The target was the GIY-YIG catalytic domain-containing protein from Bacillales.

Target sequence: MMRKEIEELLKKEGYYPLTTSLWNSFNFEQTRPNNCQEFENNINIIESHLQNQKGVYVYENASKEIVYIGKGKPIKKRIKSHYNKLLKEKDADNRDTFFINNQGTMKIYWKEIEEDDEREVIEHLLSYLVKPKYKKWRAI

Starting binder sequence: QEEEELEGLSKPERYFLILARFSKSFGWSKSQLFRLFMLFMYLRAKKGGHHHHHHHHHFYKKLFKKFFKKYKGLFDDDDDDDDQ

This is the structural model for those sequences.
Amino acid sequence: MMRKEIEELLKKEGYYPLTTSLWNSFNFEQTRPNNCQEFENNINIIESHLQNQKGVYVYENASKEIVYIGKGKPIKKRIKSHYNKLLKEKDADNRDTFFINNQGTMKIYWKEIEEDDEREVIEHLLSYLVKPKYKKWRAI
Amino acid sequence: QEEEELEGLSKPERYFLILARFSKSFGWSKSQLFRLFMLFMYLRAKKGGHHHHHHHHHFYKKLFKKFFKKYKGLFDDDDDDDDQ
Repeated sequence: MMRKEIEELLKKEGYYPLTTSLWNSFNFEQTRPNNCQEFENNINIIESHLQNQKGVYVYENASKEIVYIGKGKPIKKRIKSHYNKLLKEKDADNRDTFFINNQGTMKIYWKEIEEDDEREVIEHLLSYLVKPKYKKWRAI
Repeated sequence: QEEEELEGLSKPERYFLILARFSKSFGWSKSQLFRLFMLFMYLRAKKGGHHHHHHHHHFYKKLFKKFFKKYKGLFDDDDDDDDQ
């Protein structure tokens, strides 16, 4: 079993553990906004922390559970997209439904990874190690 | 070095090189790199929704052997540890 080996590899490469000293982070209220002003305020929070960085990001809930791991080019587009999912009333797919059912205060970790293939490798290995609540692939 | 990536290497070969770089940095053996490559390719296939993952095992094993031989200069010793 490679779990410990992958942990040590990710530590050496600077991607683990998920701490605020190793990753950029900010708190974000991933909760359905009550009005347009609240929505725009939360979009501005995203804009204040993220520019055009490409990389990997992680959602951690208030219970310290890892909710979701993803990648983006840019990251902020994906974070905004997941926030917008909370506005859906109809035609929600599985990912929309997941975010709607997993609302709350999140700590969002992120790390810039410019190269596309490296982002994909890191996303997969980190996801394998950490086991976020959202499963992007079926269990083995 | 960059020439291999500029030559438009296939996705599996580029992933092999990334994983090999990580493994070399950590001092992993051929066997550990093989298991990492197979795990990664399996996880990537599952993300794509393929339901015939076990049928691809022999294909990825052959790809690993091909790439490892091609890039043998990155690794010092090995023994044949592909008894899957």

Every effect on binding reported here rests on a computed interface score, and the structures are likewise models; nothing was measured by experiment.

**Design 1: Arg35Tyr and Leu43Phe**

Versus the starting binder, the first incumbent, the Arg35Tyr/Leu43Phe variant was probably the weaker binder. Both positions lie on the binder's second helix. Neither the starting binder nor the variant was placed reliably against the target, so no contacts could be compared and the modelled structures do not explain the result. The starting binder remained the incumbent.

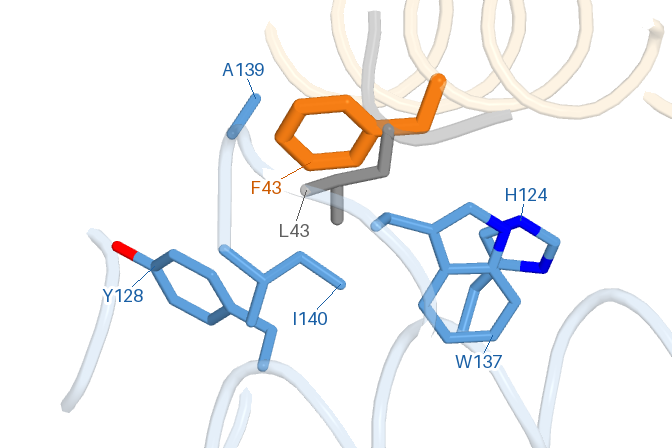
Close-up of Leu43Phe, with the old side chain in gray, the new one in orange and target residues His124, Tyr128, Trp137, Ala139 and Ile140 in blue. Dashes in these pictures mark polar contacts in a single prediction; some don't hold up in repeat predictions, and the text doesn't count them.

**Design 2: Leu6Arg and Lys47Ser**

Carrying Leu6Arg and Lys47Ser, the binder was predicted to be improved in binding in relation to the incumbent. The binder now had a usable modelled pose. In it, Ser47, near the end of the second helix, hydrogen-bonded to target His124 and lay against target Trp137, whereas Arg6, in the N-terminal loop, held no lasting contact. A small polar side chain plausibly suits this spot beside a histidine and a tryptophan, but the two mutations were not separated. Both were carried forward.

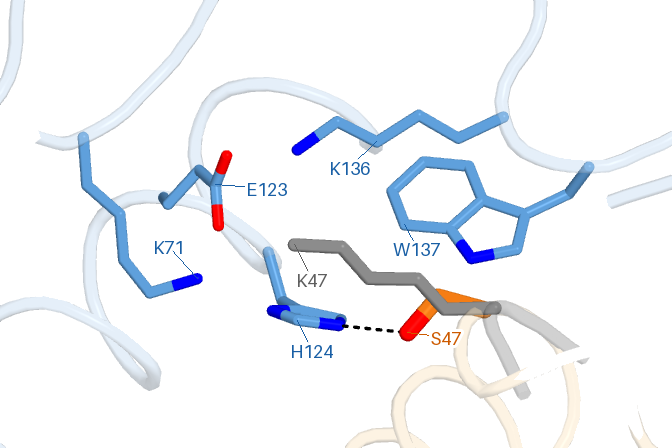
Close-up of Lys47Ser, with target residues Lys71, Glu123, His124, Lys136 and Trp137.

**Design 3: Arg14Glu and Arg35Glu**

With Arg14Glu and Arg35Glu in the sequence, affinity was expected to be much lower. In the incumbent, Arg14 on the first helix formed a salt bridge with target Asp117, and Arg35 on the second helix formed one with target Glu5 while touching Met2. The variant had no reliable pose. Placing a negative charge opposite Asp117 probably contributed to the loss, although the share owed to each mutation is unknown. The incumbent was kept.

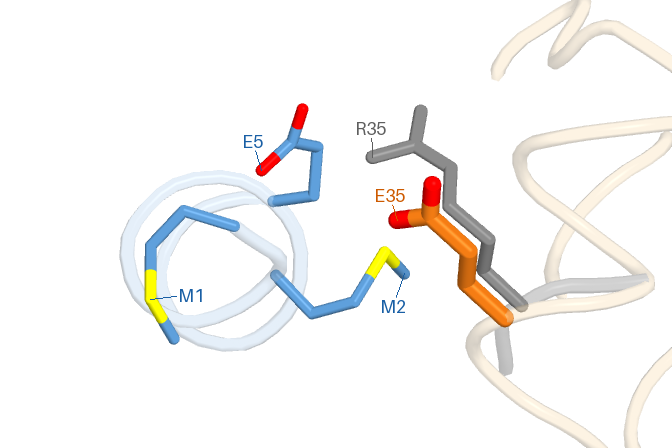
Close-up of Arg35Glu, with target residues Met1, Met2 and Glu5.

**Design 4: Leu36Met and Leu43Phe**

The Leu36Met/Leu43Phe substitution was predicted to reduce affinity for the target by a large margin. Both leucines sit on the second helix: in the incumbent, Leu36 rested on target Leu125, and Leu43 on target Tyr128 and Trp137. Neither replacement could be placed with confidence. Both new side chains are still nonpolar, so lost hydrophobicity is an unlikely cause; a poorer fit of the altered shapes is possible, but the contacts do not settle it. The incumbent stood.

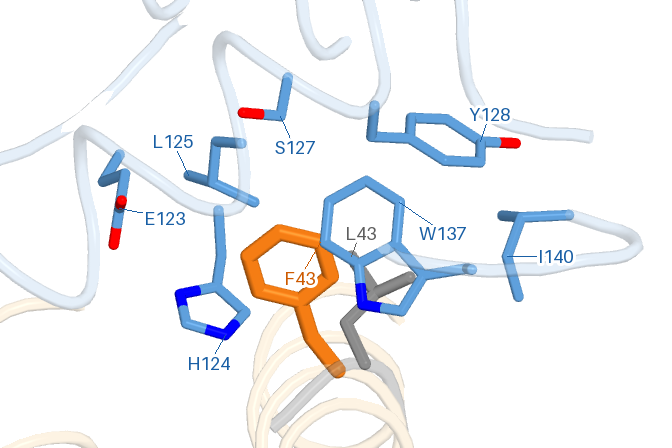
Close-up of Leu43Phe, laid onto the earlier design's pose, with target residues Glu123, His124, Leu125, Ser127, Tyr128, Trp137 and Ile140.

**Design 5: Lys11Trp and Leu36Phe**

Versus the incumbent, the Lys11Trp/Leu36Phe variant was probably a far weaker binder. Lys11, on the first helix, had made only slight contact with target Asp117 and Glu120, and Leu36 had again lain against target Leu125. No dependable pose was found for the variant. Lys11Trp removed a positive charge from an acidic neighborhood, which may have hurt, but the effect of the bulkier Phe36 cannot be told apart from it. The incumbent was unchanged.

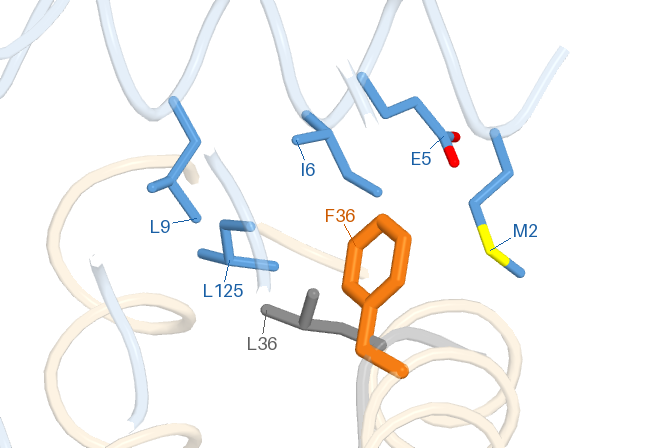
Close-up of Leu36Phe, with target residues Met2, Glu5, Ile6, Leu9 and Leu125.

**Design 6: Trp28Phe and His53Tyr**

Carrying Trp28Phe and His53Tyr, the binder was predicted to be improved in binding in relation to the incumbent. Residue 28 lies in the loop between the first two helices. Trp28 had covered target Met2, Glu5 and Leu9; Phe28 kept Glu5 and Leu9 but gave up Met2. Residue 53, on the third helix, had no lasting target contact before or after. Elsewhere, binder Leu36 gained target Ile6, and the backbone hydrogen bond from binder Ser25 to target Lys12 disappeared. The smaller aromatic ring may simply fit better here, though the pair was tested only together. Both mutations entered the incumbent.

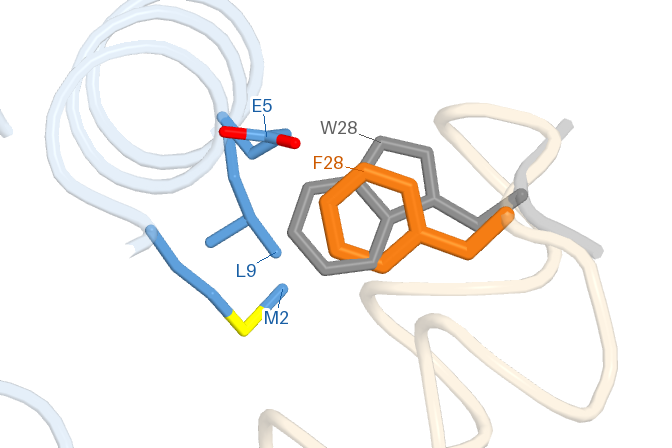
Close-up of Trp28Phe, with target residues Met2, Glu5 and Leu9.

**Design 7: Phe26Lys and Phe40Lys**

With Phe26Lys and Phe40Lys in the sequence, affinity was expected to be much lower. Phe26, at the end of the first helix, had lain against target Glu8 and Lys12. Phe40, in the middle of the second, had covered target Glu120, Val121 and His124. The variant lacked a trustworthy pose. Exchanging two nonpolar side chains for charged ones probably weakened the hydrophobic part of the interface, but the loss cannot be divided between them. The incumbent was retained.

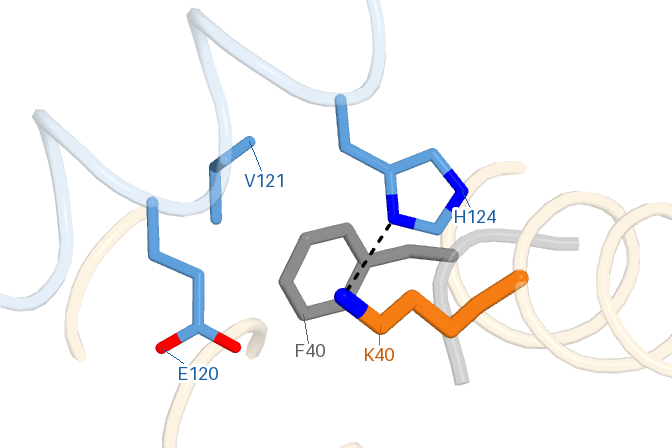
Close-up of Phe40Lys, with target residues Glu120, Val121 and His124.

**Design 8: Arg35Glu and Phe40Val**

The Arg35Glu/Phe40Val substitution was predicted to enhance affinity for the target. Glu35 still touched target Met2, as Arg35 had, but now sat near the like charge of target Glu5. Val40 exchanged Phe40's contacts with Glu120, Val121 and His124 for one with target Leu125. Binder Lys11 gained a salt bridge with Glu120, and binder Phe26 reached Leu9; binder Leu43 lost its backbone hydrogen bond to Trp137, and binder Arg44 its salt bridge with Glu120. Valine is smaller yet still nonpolar, which plausibly suits a place beside a leucine. Glu35's charge offers no evident benefit, and the two effects were not isolated. Both mutations were carried forward.

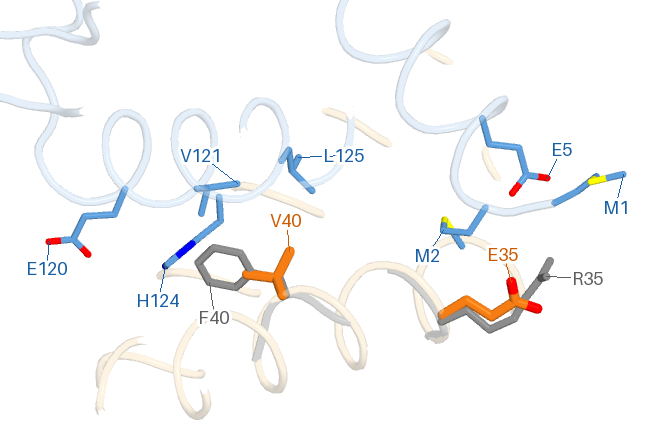
Close-up of Phe40Val and Arg35Glu, with target residues Met1, Met2, Glu5, Glu120, Val121, His124 and Leu125.

**Design 9: Tyr15Arg and Glu35Val**

Versus the incumbent, the Tyr15Arg/Glu35Val variant was probably a far weaker binder. Tyr15, on the first helix, had hydrogen-bonded to target Glu120 and lain against both Glu120 and Val121; Glu35 had touched Met2 near Glu5. The variant could not be placed reliably. Arginine could in principle pair with Glu120, but it lacks the aromatic ring that tyrosine set against Val121, and this may have mattered. The part played by Glu35Val is unresolved. The incumbent held.

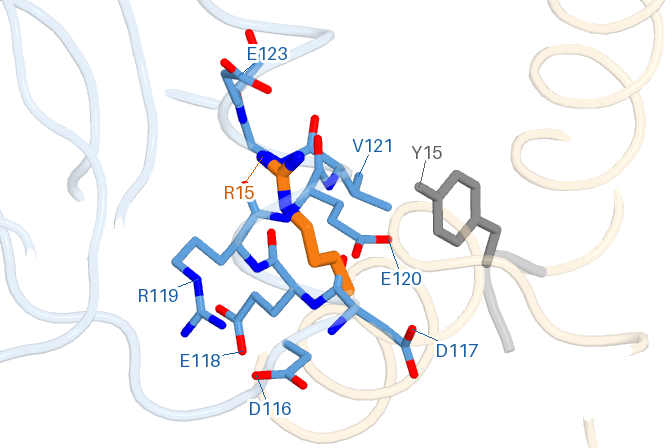
Close-up of Tyr15Arg, laid onto the earlier design's pose, with target residues Asp116, Asp117, Glu118, Arg119, Glu120, Val121, Ile122 and Glu123.

**Design 10: Phe22Leu and Ser25His**

Carrying Phe22Leu and Ser25His, the binder was predicted to be impaired in binding in relation to the incumbent. Both residues lie on the first helix. Phe22 had touched target Leu9, Glu13, Glu118 and Ile122; Leu22 kept only Leu9 and Glu13. His25 improved on the slight contacts of Ser25, settling against target Lys12 and Glu13 and hydrogen-bonding to Glu13. Binder Leu43 also lost contact with target Ile140. The shorter reach of Leu22 probably outweighed what His25 gained, though neither was tested alone. The incumbent was not replaced.

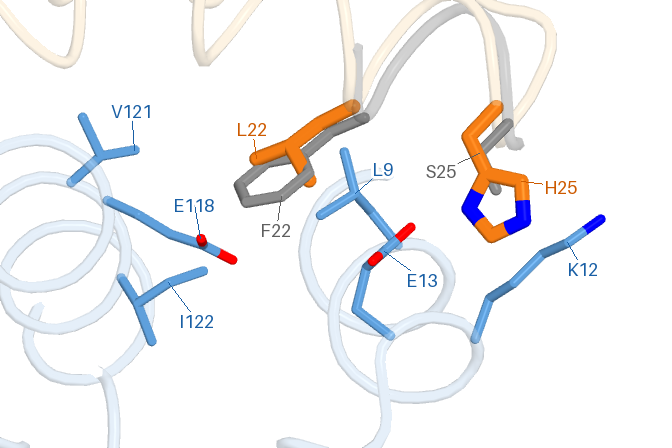
Close-up of Phe22Leu and Ser25His, with target residues Leu9, Lys12, Glu13, Glu118, Val121 and Ile122.

**Design 11: Ser31Glu and Lys62Ala**

With Ser31Glu and Lys62Ala in the sequence, affinity was expected to be essentially unchanged. Residue 31, at the start of the second helix, and residue 62, on the third, had no lasting contact with the target in either version. Their distance from the interface probably accounts for the result. The mutations were not adopted.

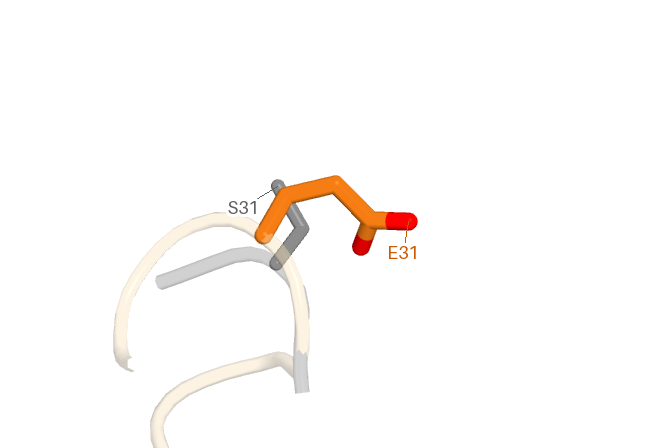
Close-up of Ser31Glu, where no target residue is close enough to be drawn.

**Design 12: Arg14Met and Ile18Leu**

The Arg14Met/Ile18Leu substitution was predicted to reduce affinity for the target by a large margin. On the first helix of the incumbent, Arg14 formed its salt bridge with target Asp117, and Ile18 lay against Asp117, Glu118 and Val121. The variant yielded no reliable pose. Methionine cannot replace arginine's charge, so the lost salt bridge is a likely contributor; what Ile18Leu added is unknown. The incumbent remained.

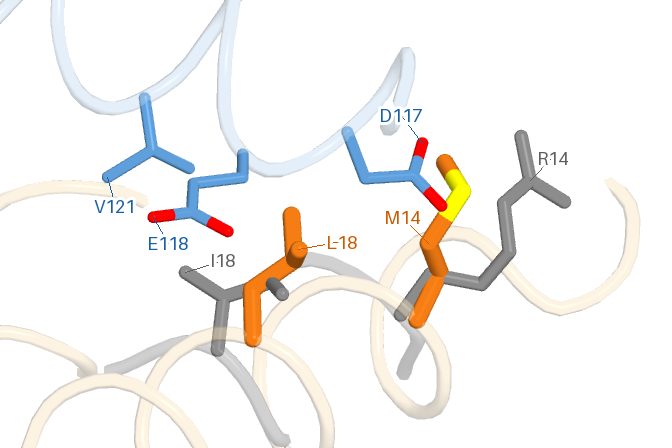
Close-up of Ile18Leu and Arg14Met, laid onto the earlier design's pose, with target residues Asp117, Glu118 and Val121.

**Design 13: Phe22Arg and Leu39Val**

Versus the incumbent, the Phe22Arg/Leu39Val variant was probably a far weaker binder. Phe22 had bridged target Leu9, Glu13, Glu118 and Ile122, while Leu39, on the second helix, had rested on target Tyr128. Neither new side chain could be placed with confidence. Arg22 might have met the nearby glutamates, but it gave up the aromatic surface facing Leu9 and Ile122, a plausible cause of harm. Leu39Val may also have contributed. Neither mutation was kept.

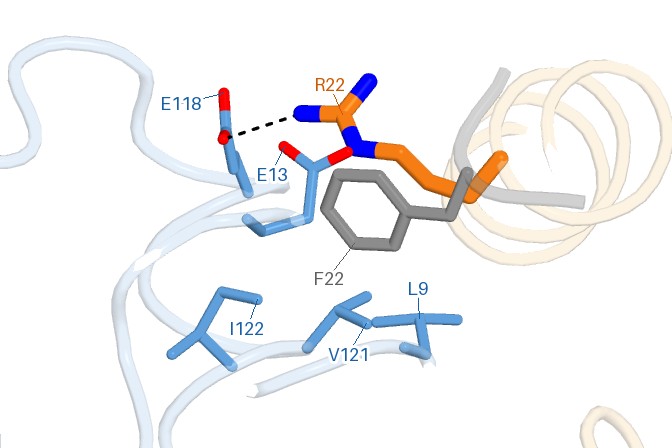
Close-up of Phe22Arg, with target residues Leu9, Glu13, Glu118, Val121 and Ile122.

**Design 14: Tyr15Ile and Ser25Tyr**

Carrying Tyr15Ile and Ser25Tyr, the binder was predicted to be impaired in binding in relation to the incumbent. Ile15 kept contact with target Val121 but lost both the hydrogen bond to Glu120 and the contact with it. Tyr25 lay against target Lys12. Binder Leu36 gained Met2 and binder Arg44 a salt bridge with Glu120, while binder Phe26 lost Leu9. Isoleucine has no polar group to offer Glu120, which probably counted against it, although Ser25Tyr cannot be excluded. The incumbent stayed in place.

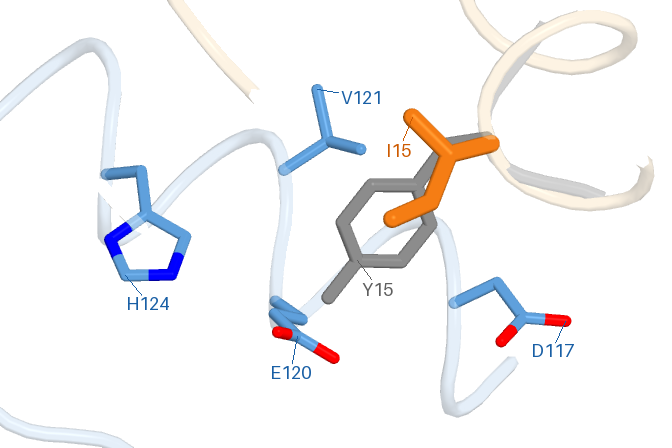
Close-up of Tyr15Ile, with target residues Asp117, Glu120, Val121 and His124.

**Design 15: Ile18Val**

With Ile18Val in the sequence, affinity was expected to be higher. This was a lone mutation, so the predicted gain belongs to it. Val18 touched the same target residues as Ile18 had: Asp117, Glu118 and Val121. The contacts therefore do not explain the improvement; a slightly easier fit for the smaller side chain is one possibility. Val18 joined the incumbent.

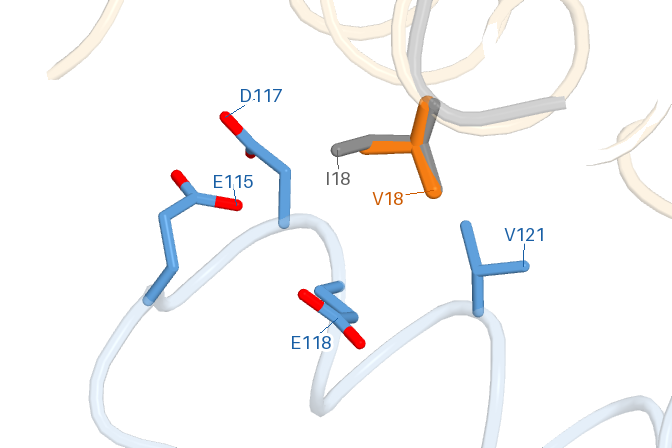
Close-up of Ile18Val, with target residues Glu115, Asp117, Glu118 and Val121.

**Design 16: Leu36Phe and Leu43Val**

The Leu36Phe/Leu43Val substitution was predicted to reduce affinity for the target by a large margin. Phe36 touched more of the target than Leu36 had, adding Met2, Glu5 and Leu9 to Ile6 and Leu125. Val43 kept His124 and Tyr128 but lost Trp137. Binder Leu39 gained Ile6 and Val40 gained Val121, while Phe28 lost Glu5. Valine's shorter side chain may explain the missing Trp137 contact, but the size of the predicted loss is not accounted for. The incumbent was left as it was.

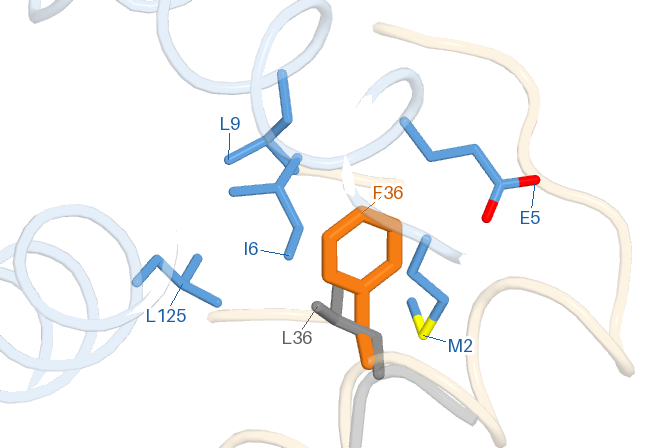
Close-up of Leu36Phe, with target residues Met2, Glu5, Ile6, Leu9 and Leu125.

**Design 17: Ser31Glu**

Versus the incumbent, the Ser31Glu variant was probably an equally good binder. Tested alone, the mutation again left residue 31 without lasting target contact, and a added negative charge there appeared to matter little, probably because the site lies away from the interface. It was not adopted.

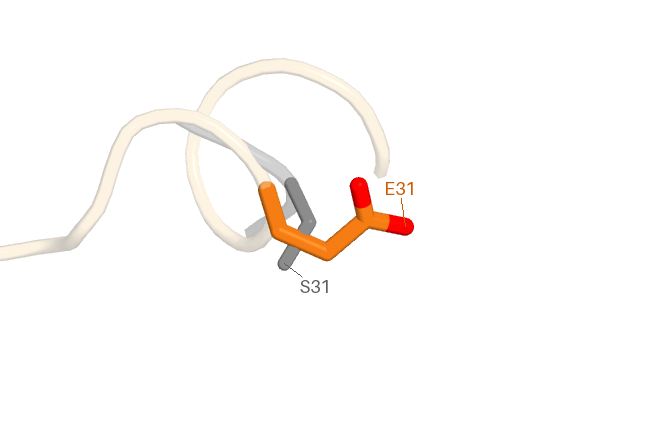
Close-up of Ser31Glu, where no target residue is close enough to be drawn.

**Design 18: Phe26Ala and His51Tyr**

Carrying Phe26Ala and His51Tyr, the binder was predicted to be improved in binding in relation to the incumbent. Phe26 had lain against target Glu8, Leu9 and Lys12, and Ala26 held none of these. Residue 51, in the loop before the third helix, had no lasting target contact in either form. The contacts do not explain the gain, and the two mutations were not separated. Both were carried forward.

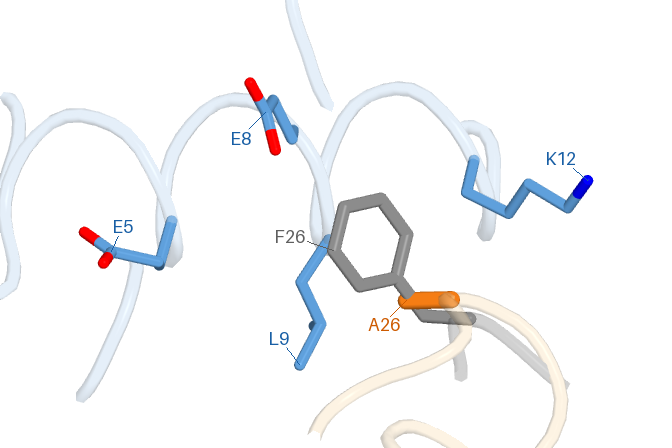
Close-up of Phe26Ala, with target residues Glu5, Glu8, Leu9 and Lys12.

**Final design**

The last incumbent, Design 18, was the best overall and was predicted to bind far better than the starting binder. It carried Leu6Arg, Lys47Ser, Trp28Phe, His53Tyr, Arg35Glu, Phe40Val, Ile18Val, Phe26Ala and His51Tyr.

Final binder sequence: QEEEEREGLSKPERYFLVLARFSKSAGFSKSQLFELFMLVMYLRAKSGGHYHYHHHHHFYKKLFKKFFKKYKGLFDDDDDDDDQ

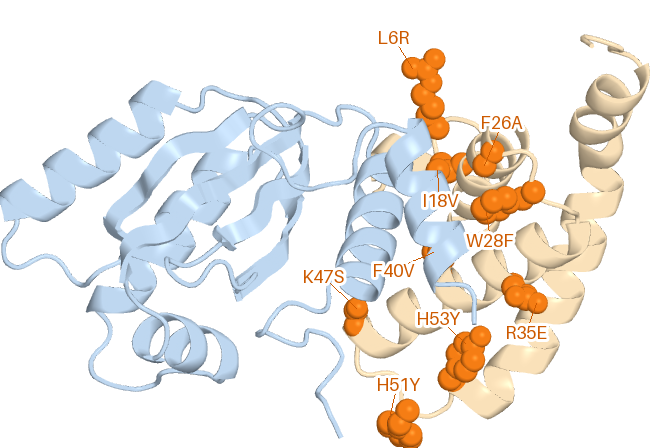
The whole final complex, with the target in pale blue, the binder in pale orange and the side chains that differ from the start as orange spheres.

**What the target favors in a binder**

The predictions favored a first helix that answers the target's acidic stretch, Asp117 to Glu120, with positive charge. In the final model Arg14 paired with Asp117, Lys11 with Asp117 and Glu120, and Arg21 with Glu118. Every design that replaced Arg14 or Lys11 was predicted to be much weaker, though always alongside a second mutation.

Between these charges, position 15 favored tyrosine, which combines a ring against Val121 with a hydrogen bond to Glu120; arginine and isoleucine each came with a predicted loss. Position 22 favored phenylalanine, which spans Leu9, Glu13, Glu118 and Ile122, over leucine or arginine. Position 18 favored valine over isoleucine, the clearest single-residue preference seen.

The second helix appeared to need nonpolar side chains of moderate size: leucine at 36, 39 and 43, facing Met2, Leu125, His124, Tyr128 and Trp137, and valine at 40. Changes at the three leucines always accompanied predicted losses, even when the replacement was nonpolar or touched more of the target. Serine at 47, beside Trp137, and phenylalanine at 28, against Glu5 and Leu9, arrived in improved pairs and are reasonable but unproven choices.

The predictions advised against negative charge at position 14, lysine in place of nonpolar residues at 26 and 40 together, and judging a mutation by its contacts alone. Position 35 remains ambiguous: glutamate appeared in both a much weaker and a stronger design. Position 31 seemed free to vary.